The target is a PaaI family thioesterase from an unclassified Sphingomonas, and the sequence used here may be one domain of the protein. The site combines a helix near the N-terminus, a neighbouring strand, a later helix with the loop that follows it, and the C-terminal tail.

Target sequence: MNTSPDPQLVRAALEQVSASQGFNAWLKVGIVDLHTDGVTIEVELRAELSQHHGAAHGGIVGALADTAASWAAATVAGDVRTASYTIHFLKAARGTRLRAVGTVLKAGRRQVSVEVKVHAGDGGDDWGAPVAVMLASVAPVAN

Starting binder sequence: SRLESQIRFLEAMLIIKRALLSEAIERAERRAARAGRGGRFSPADRRRIERMERSIESSERYLARVQRELAQ

A model of the two together, with the target as the first chain:
Amino acid sequence: MNTSPDPQLVRAALEQVSASQGFNAWLKVGIVDLHTDGVTIEVELRAELSQHHGAAHGGIVGALADTAASWAAATVAGDVRTASYTIHFLKAARGTRLRAVGTVLKAGRRQVSVEVKVHAGDGGDDWGAPVAVMLASVAPVAN
Amino acid sequence: SRLESQIRFLEAMLIIKRALLSEAIERAERRAARAGRGGRFSPADRRRIERMERSIESSERYLARVQRELAQ
């Protein structure tokens, strides 16, 4: 008996999640890890995502964080929509890649609270301190 | 189309959620065995698994609705 999901099927599903929403597909969001209560996603910091000072545009940092919040919440809720968030930009997002780590803080009936930390780096193991932090309230979409 | 993209997203998320649920159940079973509680899940594990089951059911209902819309 085989009750475990096919690993190739799960990998294809992860790729489809990244590809199926137009903005996230344009941004080329990669899923590094997705598990109950959390997600880690990355993007390459292409020139068109940067400001003329070589740092990621704050809107791009915010968009990546929002995606991480939504996908983390989706692991413990139905289909979801961000209701609100507060983001704090702590330092310039310089590097060749951005990484956002979303962690579910609390899953309530009407909202899921998610913390997201965004890092900028070069794809190695040293991501340093966050360049931004977000606290998001993510709501289930009505059935 | 927009509906077709939405269906693909929901189908992919359901595959992932079912895999996560299977993993959570396996971990809850291992924790229950170590705790010696007659095989019962901890309250925290029960709540987590119930949340995940509800999440899957909600996505299934939403997917069915979108599929009906596309067929019209």

All structures and effects on binding described here are computed, and none is measured. The 72-residue minibinder meets the site with two helices. Helix 1 lies along the target's N-terminal helix and reaches its Ala74 to Ala77 stretch, while helix 2 runs past target Thr36, Asp79 and Asn143. Every change is made in the binder, and each variant is compared with the parent sequence, meaning the best design up to that point.

The first variant changes Ser55 to Gly in helix 2, where the serine rests on target Ala77 and hydrogen bonds to its backbone. Predicted binding is stronger, and this becomes the parent sequence. Gly55 only grazes target Ala77 and Gly78, and binder Arg65 loses its hydrogen bond to target Asn143. However, binder Lys17 gains packing on target Ala74 and a hydrogen bond to the Gly78 backbone. Removing the side chain may let the loop settle closer to the lysine.

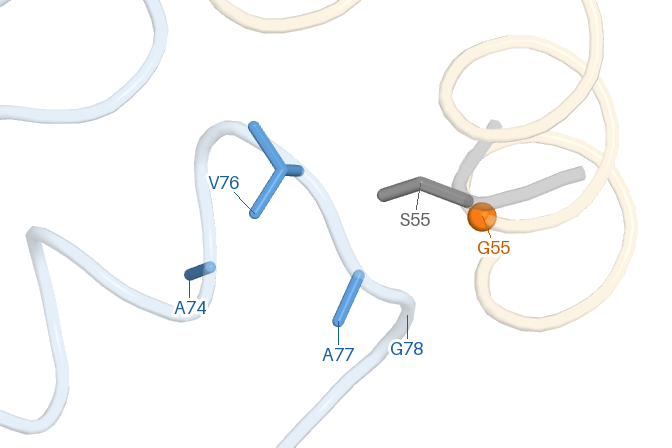
Ser55 to Gly beside target Ala74, Val76, Ala77 and Gly78, with the old side chain in gray, the new residue in orange and target residues in blue. Only one of the repeated predictions is pictured each time, with dashes for its possible hydrogen bonds; the text counts only contacts that most of the models share.

Tyr62, further along helix 2, lies against target Asp79 and Asn143 and is changed to Phe. This variant is expected to be a weaker binder and is set aside. Phenylalanine keeps the same partners, so the contacts do not explain the loss.

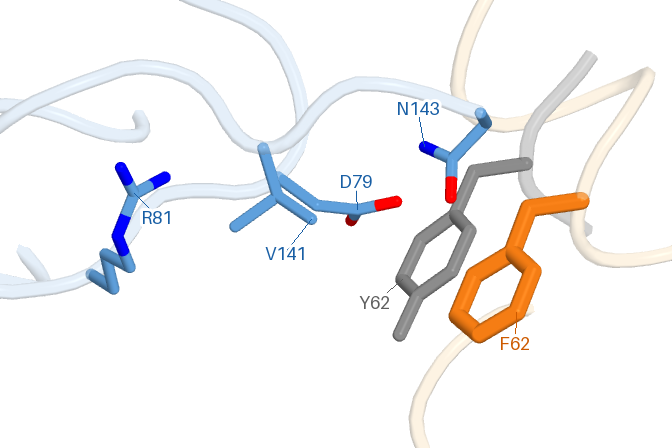
Tyr62 to Phe, with target Asp79, Arg81, Val141 and Asn143.

In helix 1, Ile15 to Met replaces a side chain that sits on target Leu9 and Ala13. Predicted binding is much weaker, and isoleucine stays. The model finds no reliable placement for this binder. A compact, branched side chain may fit the target helix better than a long, flexible one.

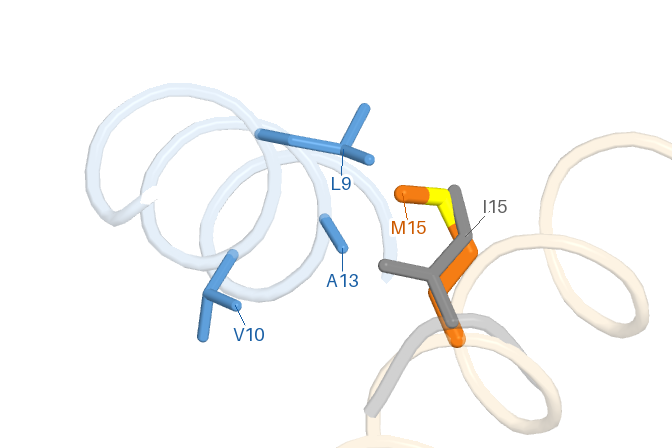
Ile15 to Met, overlaid on the parent's pose, with target Leu9, Val10 and Ala13.

Met13 to Trp alters a helix 1 residue that packs only against target Val17. The variant is expected to be a much stronger binder and becomes the parent sequence. Tryptophan keeps Val17 and also reaches target Leu34, Trp71, Ala74 and Thr75, while binder Ser59 gains a hydrogen bond to the target's Asp79 backbone. The broad indole ring probably fills a largely nonpolar pocket that methionine leaves partly empty.

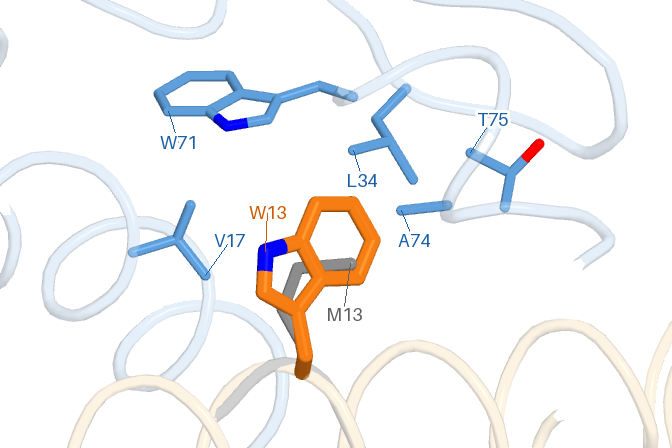
Met13 to Trp, with target Val17, Leu34, Trp71, Ala74 and Thr75.

The adjacent Ala12, which lies against target Ala13 and Gln16, is changed to Phe. Predicted binding is far weaker, so the change is dropped. No dependable bound arrangement emerges. The two helices probably approach too closely here to admit an aromatic ring.

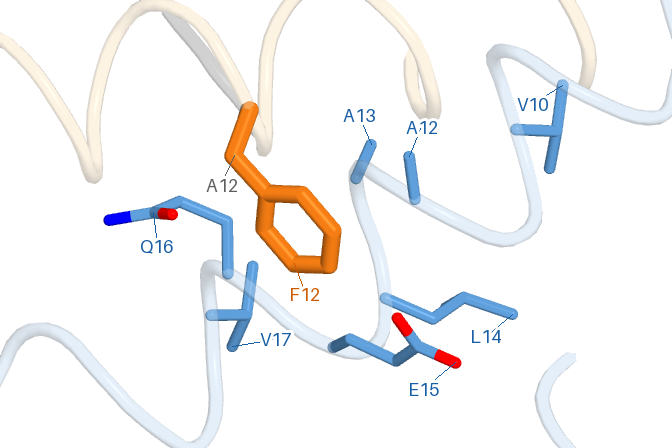
Ala12 to Phe, overlaid on the parent's pose, with the target helix from Val10 to Val17, including Ala13 and Gln16.

Lys17 to Ile replaces the helix 1 residue that hydrogen bonds to the backbone of target Ala77 and Gly78. The result is expected to be a much weaker binder, and lysine is retained. Isoleucine packs on target Thr75 but cannot make those bonds. Binder Leu10 and Ser59 also lose target Asp79, although Ile16 and Arg48 gain contacts elsewhere. Backbone carbonyls at the end of a helix welcome a positively charged donor, which is probably what is missing.

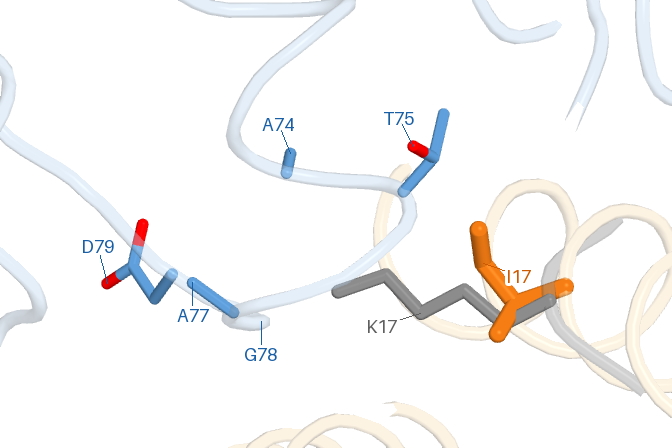
Lys17 to Ile, with target Ala74, Thr75, Ala77, Gly78 and Asp79.

The next variant combines Arg48 to Leu and Tyr62 to Leu in helix 2. The arginine only brushes target Thr36, and the tyrosine now rests on target Asp79, Val141 and Asn143. Predicted binding is stronger, and both changes enter the parent sequence. Leu48 packs against Thr36, and Leu62 keeps Asp79 and Asn143. Binder Leu10 and Met52 no longer pack on target Asp79 and Thr36, respectively. A better nonpolar fit at Thr36 could contribute, but neither change can be credited alone.

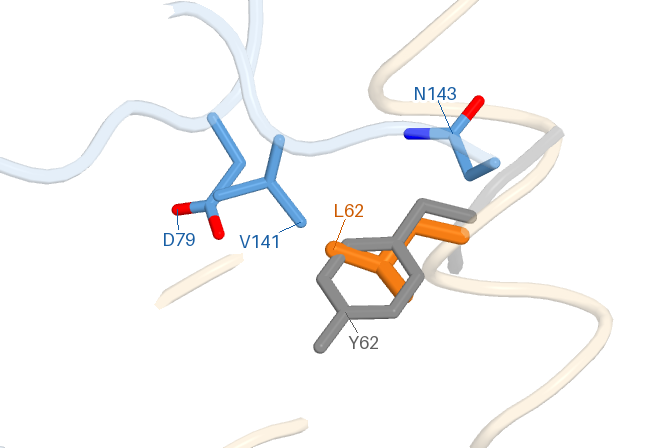
Tyr62 to Leu, with target Asp79, Val141 and Asn143.

Ala12 to Lys is paired with Ile16 to Ala. Both original residues touch target Ala13, with the alanine also meeting target Gln16 and the isoleucine target Leu14. This variant is expected to bind far more weakly and is discarded. Its position on the target is uncertain. Crowding at position 12, lost nonpolar packing at position 16, or both could be responsible.

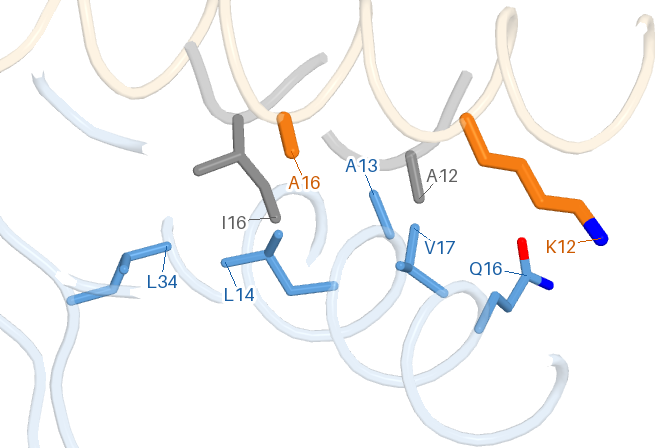
Ala12 to Lys and Ile16 to Ala, with target Ala13, Leu14, Gln16, Val17 and Leu34.

Lys17, which now hydrogen bonds to the backbone of target Ala74, Ala77 and Gly78, is changed to Leu. Predicted binding is weaker, and the parent sequence stands. Leucine settles on target Thr75, which binder Trp13 ceases to pack against, and binder Leu62 loses target Asp79. Binder Leu48 gains target Val76, and Ser58 bonds to the target's C-terminal backbone, but these gains apparently do not replace the lysine's hydrogen bonds.

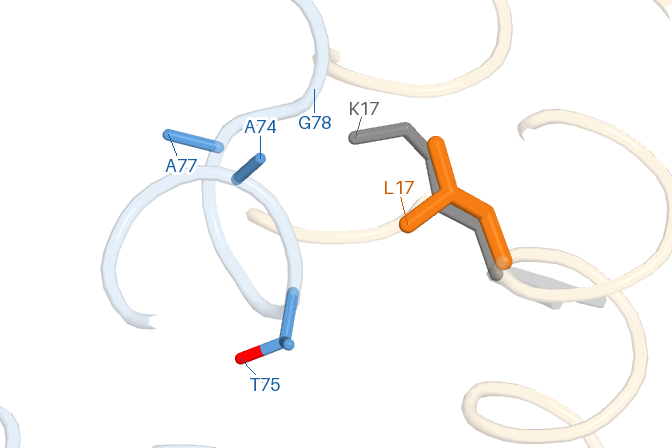
Lys17 to Leu, with target Ala74, Thr75, Ala77 and Gly78.

Lys17 to Arg alters the same backbone-bonding residue. Predicted binding is essentially unchanged, and lysine remains. Arginine hydrogen bonds to the backbone of target Ala74 and Gly78 and adds a salt bridge to Asp79, while binder Leu62 loses its packing on that aspartate. Together with the isoleucine and leucine variants, this suggests that the position needs a long, positively charged donor, with no net benefit from the salt bridge.

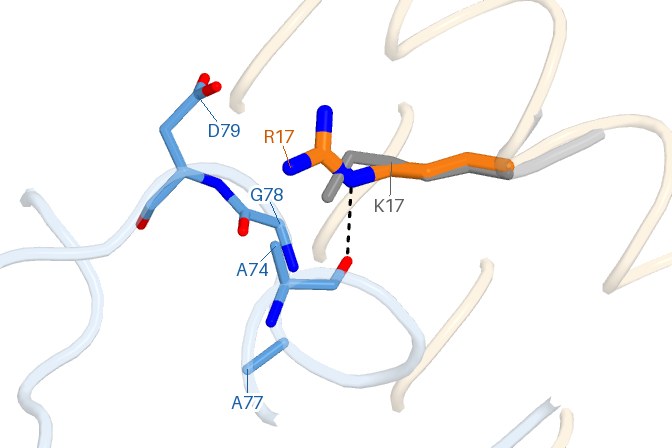
Lys17 to Arg, with target Ala74, Ala77, Gly78 and Asp79.

Phe9 to Tyr and Leu20 to Met are made together in helix 1. The phenylalanine covers target Val17, Ser20 and Gln21, and the leucine covers target Leu34, His35 and Thr75. The pair is expected to give a weaker binder and is not kept. Tyr9 hydrogen bonds to target Trp71 but loses Gln21, and Met20 exchanges Leu34 for Thr36. This variant alone cannot show which change matters.

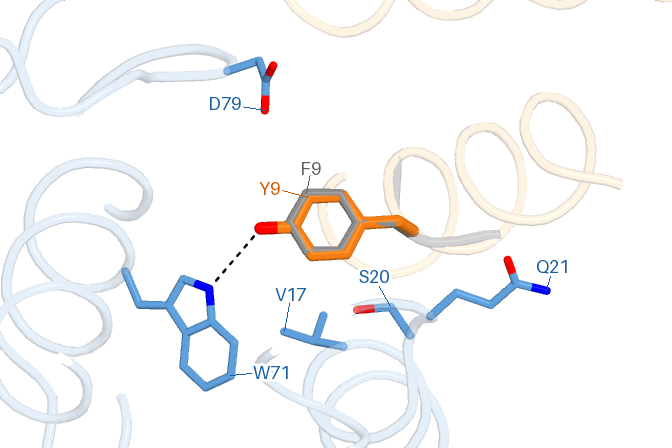
Phe9 to Tyr, with target Val17, Ser20, Gln21, Trp71 and Asp79.

Met52 in helix 2, only lightly touching target Thr36, Thr75 and Val76, is changed to Tyr. Predicted binding is much weaker, so methionine stays. Tyrosine packs on Thr36 and Thr75 and hydrogen bonds to Thr36, yet binder Arg8 loses target Gln16 and binder Ser58 loses a hydrogen bond to target Asn143. The rigid ring may gain its local contacts by disturbing the fit at both ends of the interface.

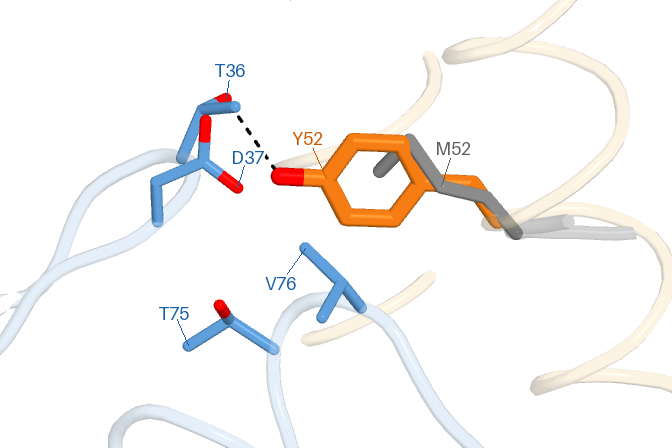
Met52 to Tyr, with target Thr36, Asp37, Thr75 and Val76.

Trp13 to Asn replaces the side chain lying among target Val17, Leu34, Trp71, Ala74 and Thr75. A much weaker binder is expected, and tryptophan is retained. Asparagine scarcely reaches Val17, and the binder shifts. Its Arg8 and Phe9 lose contacts near target Gln16 to Gln21, while Ile16, Ala19 and Glu23 find new ones. The large ring thus appears to hold helix 1 in position as well as filling the pocket.

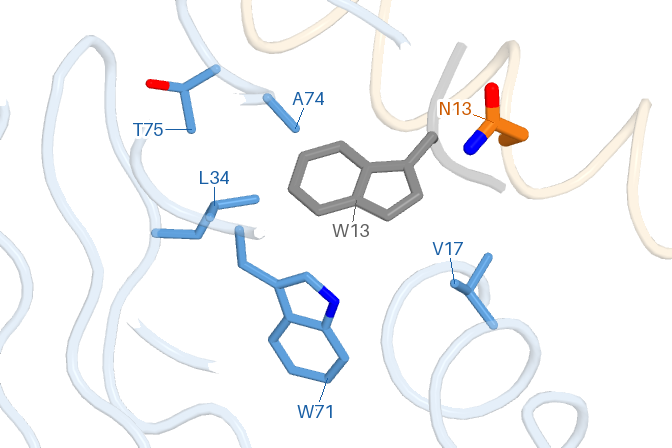
Trp13 to Asn, with target Val17, Leu34, Trp71, Ala74 and Thr75.

Phe9, resting on target Val17, Ser20 and Gln21, is next changed to Tyr on its own. Predicted binding is about the same, and the parent sequence keeps phenylalanine. Tyrosine preserves that packing and adds a hydrogen bond to target Trp71, to no evident advantage. The earlier loss with both Tyr9 and Met20 therefore probably arises from the methionine, alone or in combination.

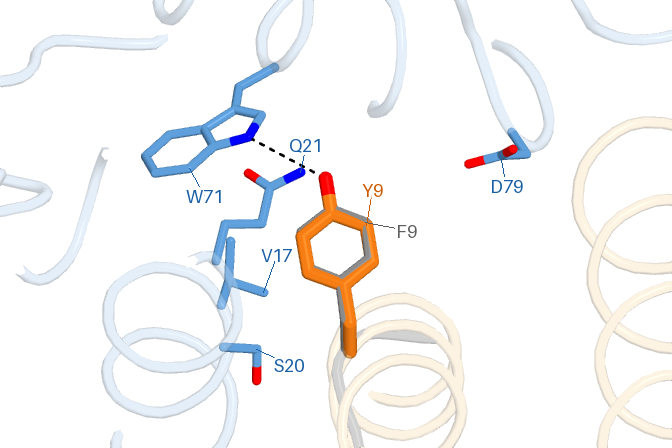
Phe9 to Tyr as a single change, with target Val17, Ser20, Gln21, Trp71 and Asp79.

Another variant joins Lys17 to Leu with Ala19 to Leu. The lysine bonds to the backbone of target Ala74, Ala77 and Gly78, and the alanine touches target Pro5. Predicted binding is far weaker, and neither change is adopted. Leu17 rearranges the contacts as it does alone, while Leu19 meets target Pro5 and Val10. Because the loss exceeds that with Leu17 alone, the added bulk at position 19 seems unfavorable, although the contacts do not show why.

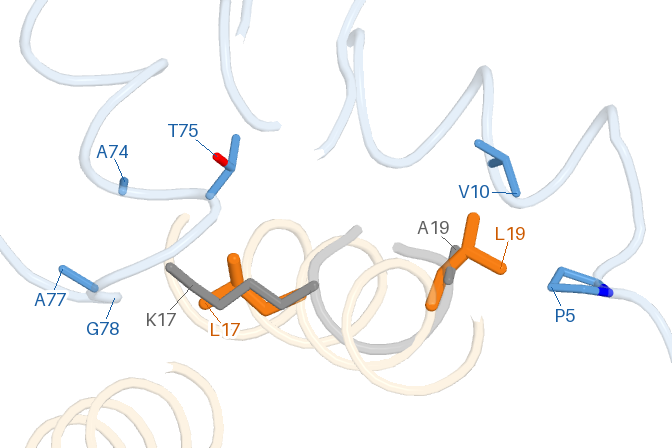
Lys17 to Leu and Ala19 to Leu, with target Pro5, Val10, Ala74, Thr75, Ala77 and Gly78.

Ala12 to Val is combined with Leu20 to Met, altering residues that lie on target Ala13 and Gln16 and on target Leu34, His35 and Thr75, respectively. This is expected to be a much weaker binder and is set aside. The model cannot place it with confidence. Even valine may be too large at position 12, but Met20 is also suspect and their effects are not separated.

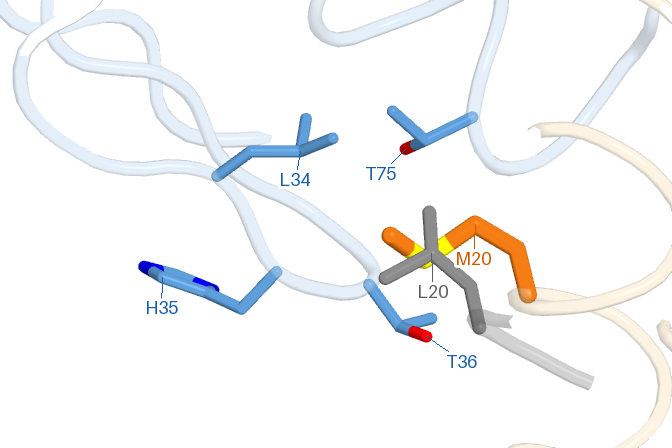
Leu20 to Met, with target Leu34, His35, Thr36 and Thr75.

Arg54 to Ala removes a helix 2 side chain that lies against target Arg109, bringing like charges together. Predicted binding shows little change, and arginine remains. Alanine makes no consistent target contact, while binder Leu10 regains target Asp79. Relief of repulsion may offset the lost packing, or the arginine pair may simply matter little.

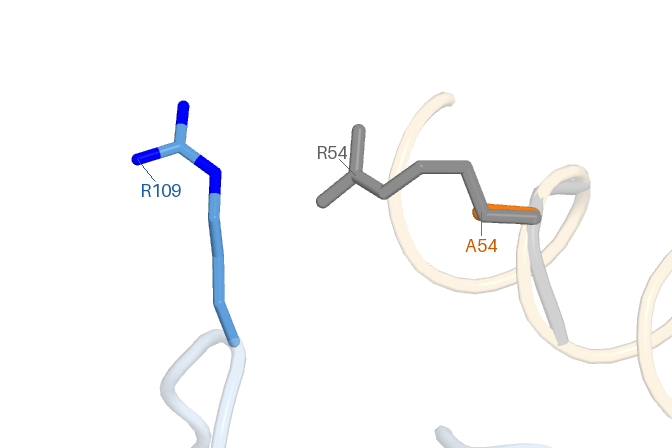
Arg54 to Ala, with target Arg109.

The best design carries Met13 to Trp, Arg48 to Leu, Ser55 to Gly and Tyr62 to Leu. It is expected to be a much stronger binder than the starting design, and its interface is modelled with confidence.

Final binder sequence: SRLESQIRFLEAWLIIKRALLSEAIERAERRAARAGRGGRFSPADRRLIERMERGIESSERLLARVQRELAQ

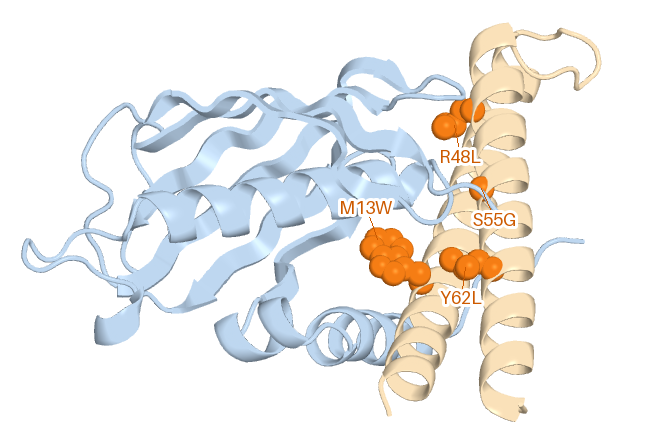
The final complex, with the target in pale blue, the binder in pale orange and side chains that differ from the start as orange spheres.

For this target, the predictions favor an interface carried mainly by binder helix 1. Position 13 calls for a large aromatic side chain, tryptophan, in the pocket lined by target Val17, Leu34, Trp71, Ala74 and Thr75. Position 17 calls for lysine or arginine to bond to the target backbone around Ala74 to Gly78. Around these, the favored pattern is phenylalanine or tyrosine at 9, alanine at 12, isoleucine at 15 and leucine at 20. Ile16 and Ala19 are also worth keeping, though each is tested only alongside another change. On helix 2, the predictions favor glycine at 55 beside the target loop and the leucines at 48 and 62 taken as a pair, with arginine or alanine equally acceptable at 54.

They disfavor bulk at position 12, a small polar residue at 13, methionine at 15 and probably 20, aliphatic residues at 17, tyrosine at 52 and phenylalanine at 62. An added hydrogen bond or salt bridge does not by itself strengthen predicted binding, and the largest gain comes from filling the nonpolar pocket while the backbone hydrogen bonds from position 17 remain.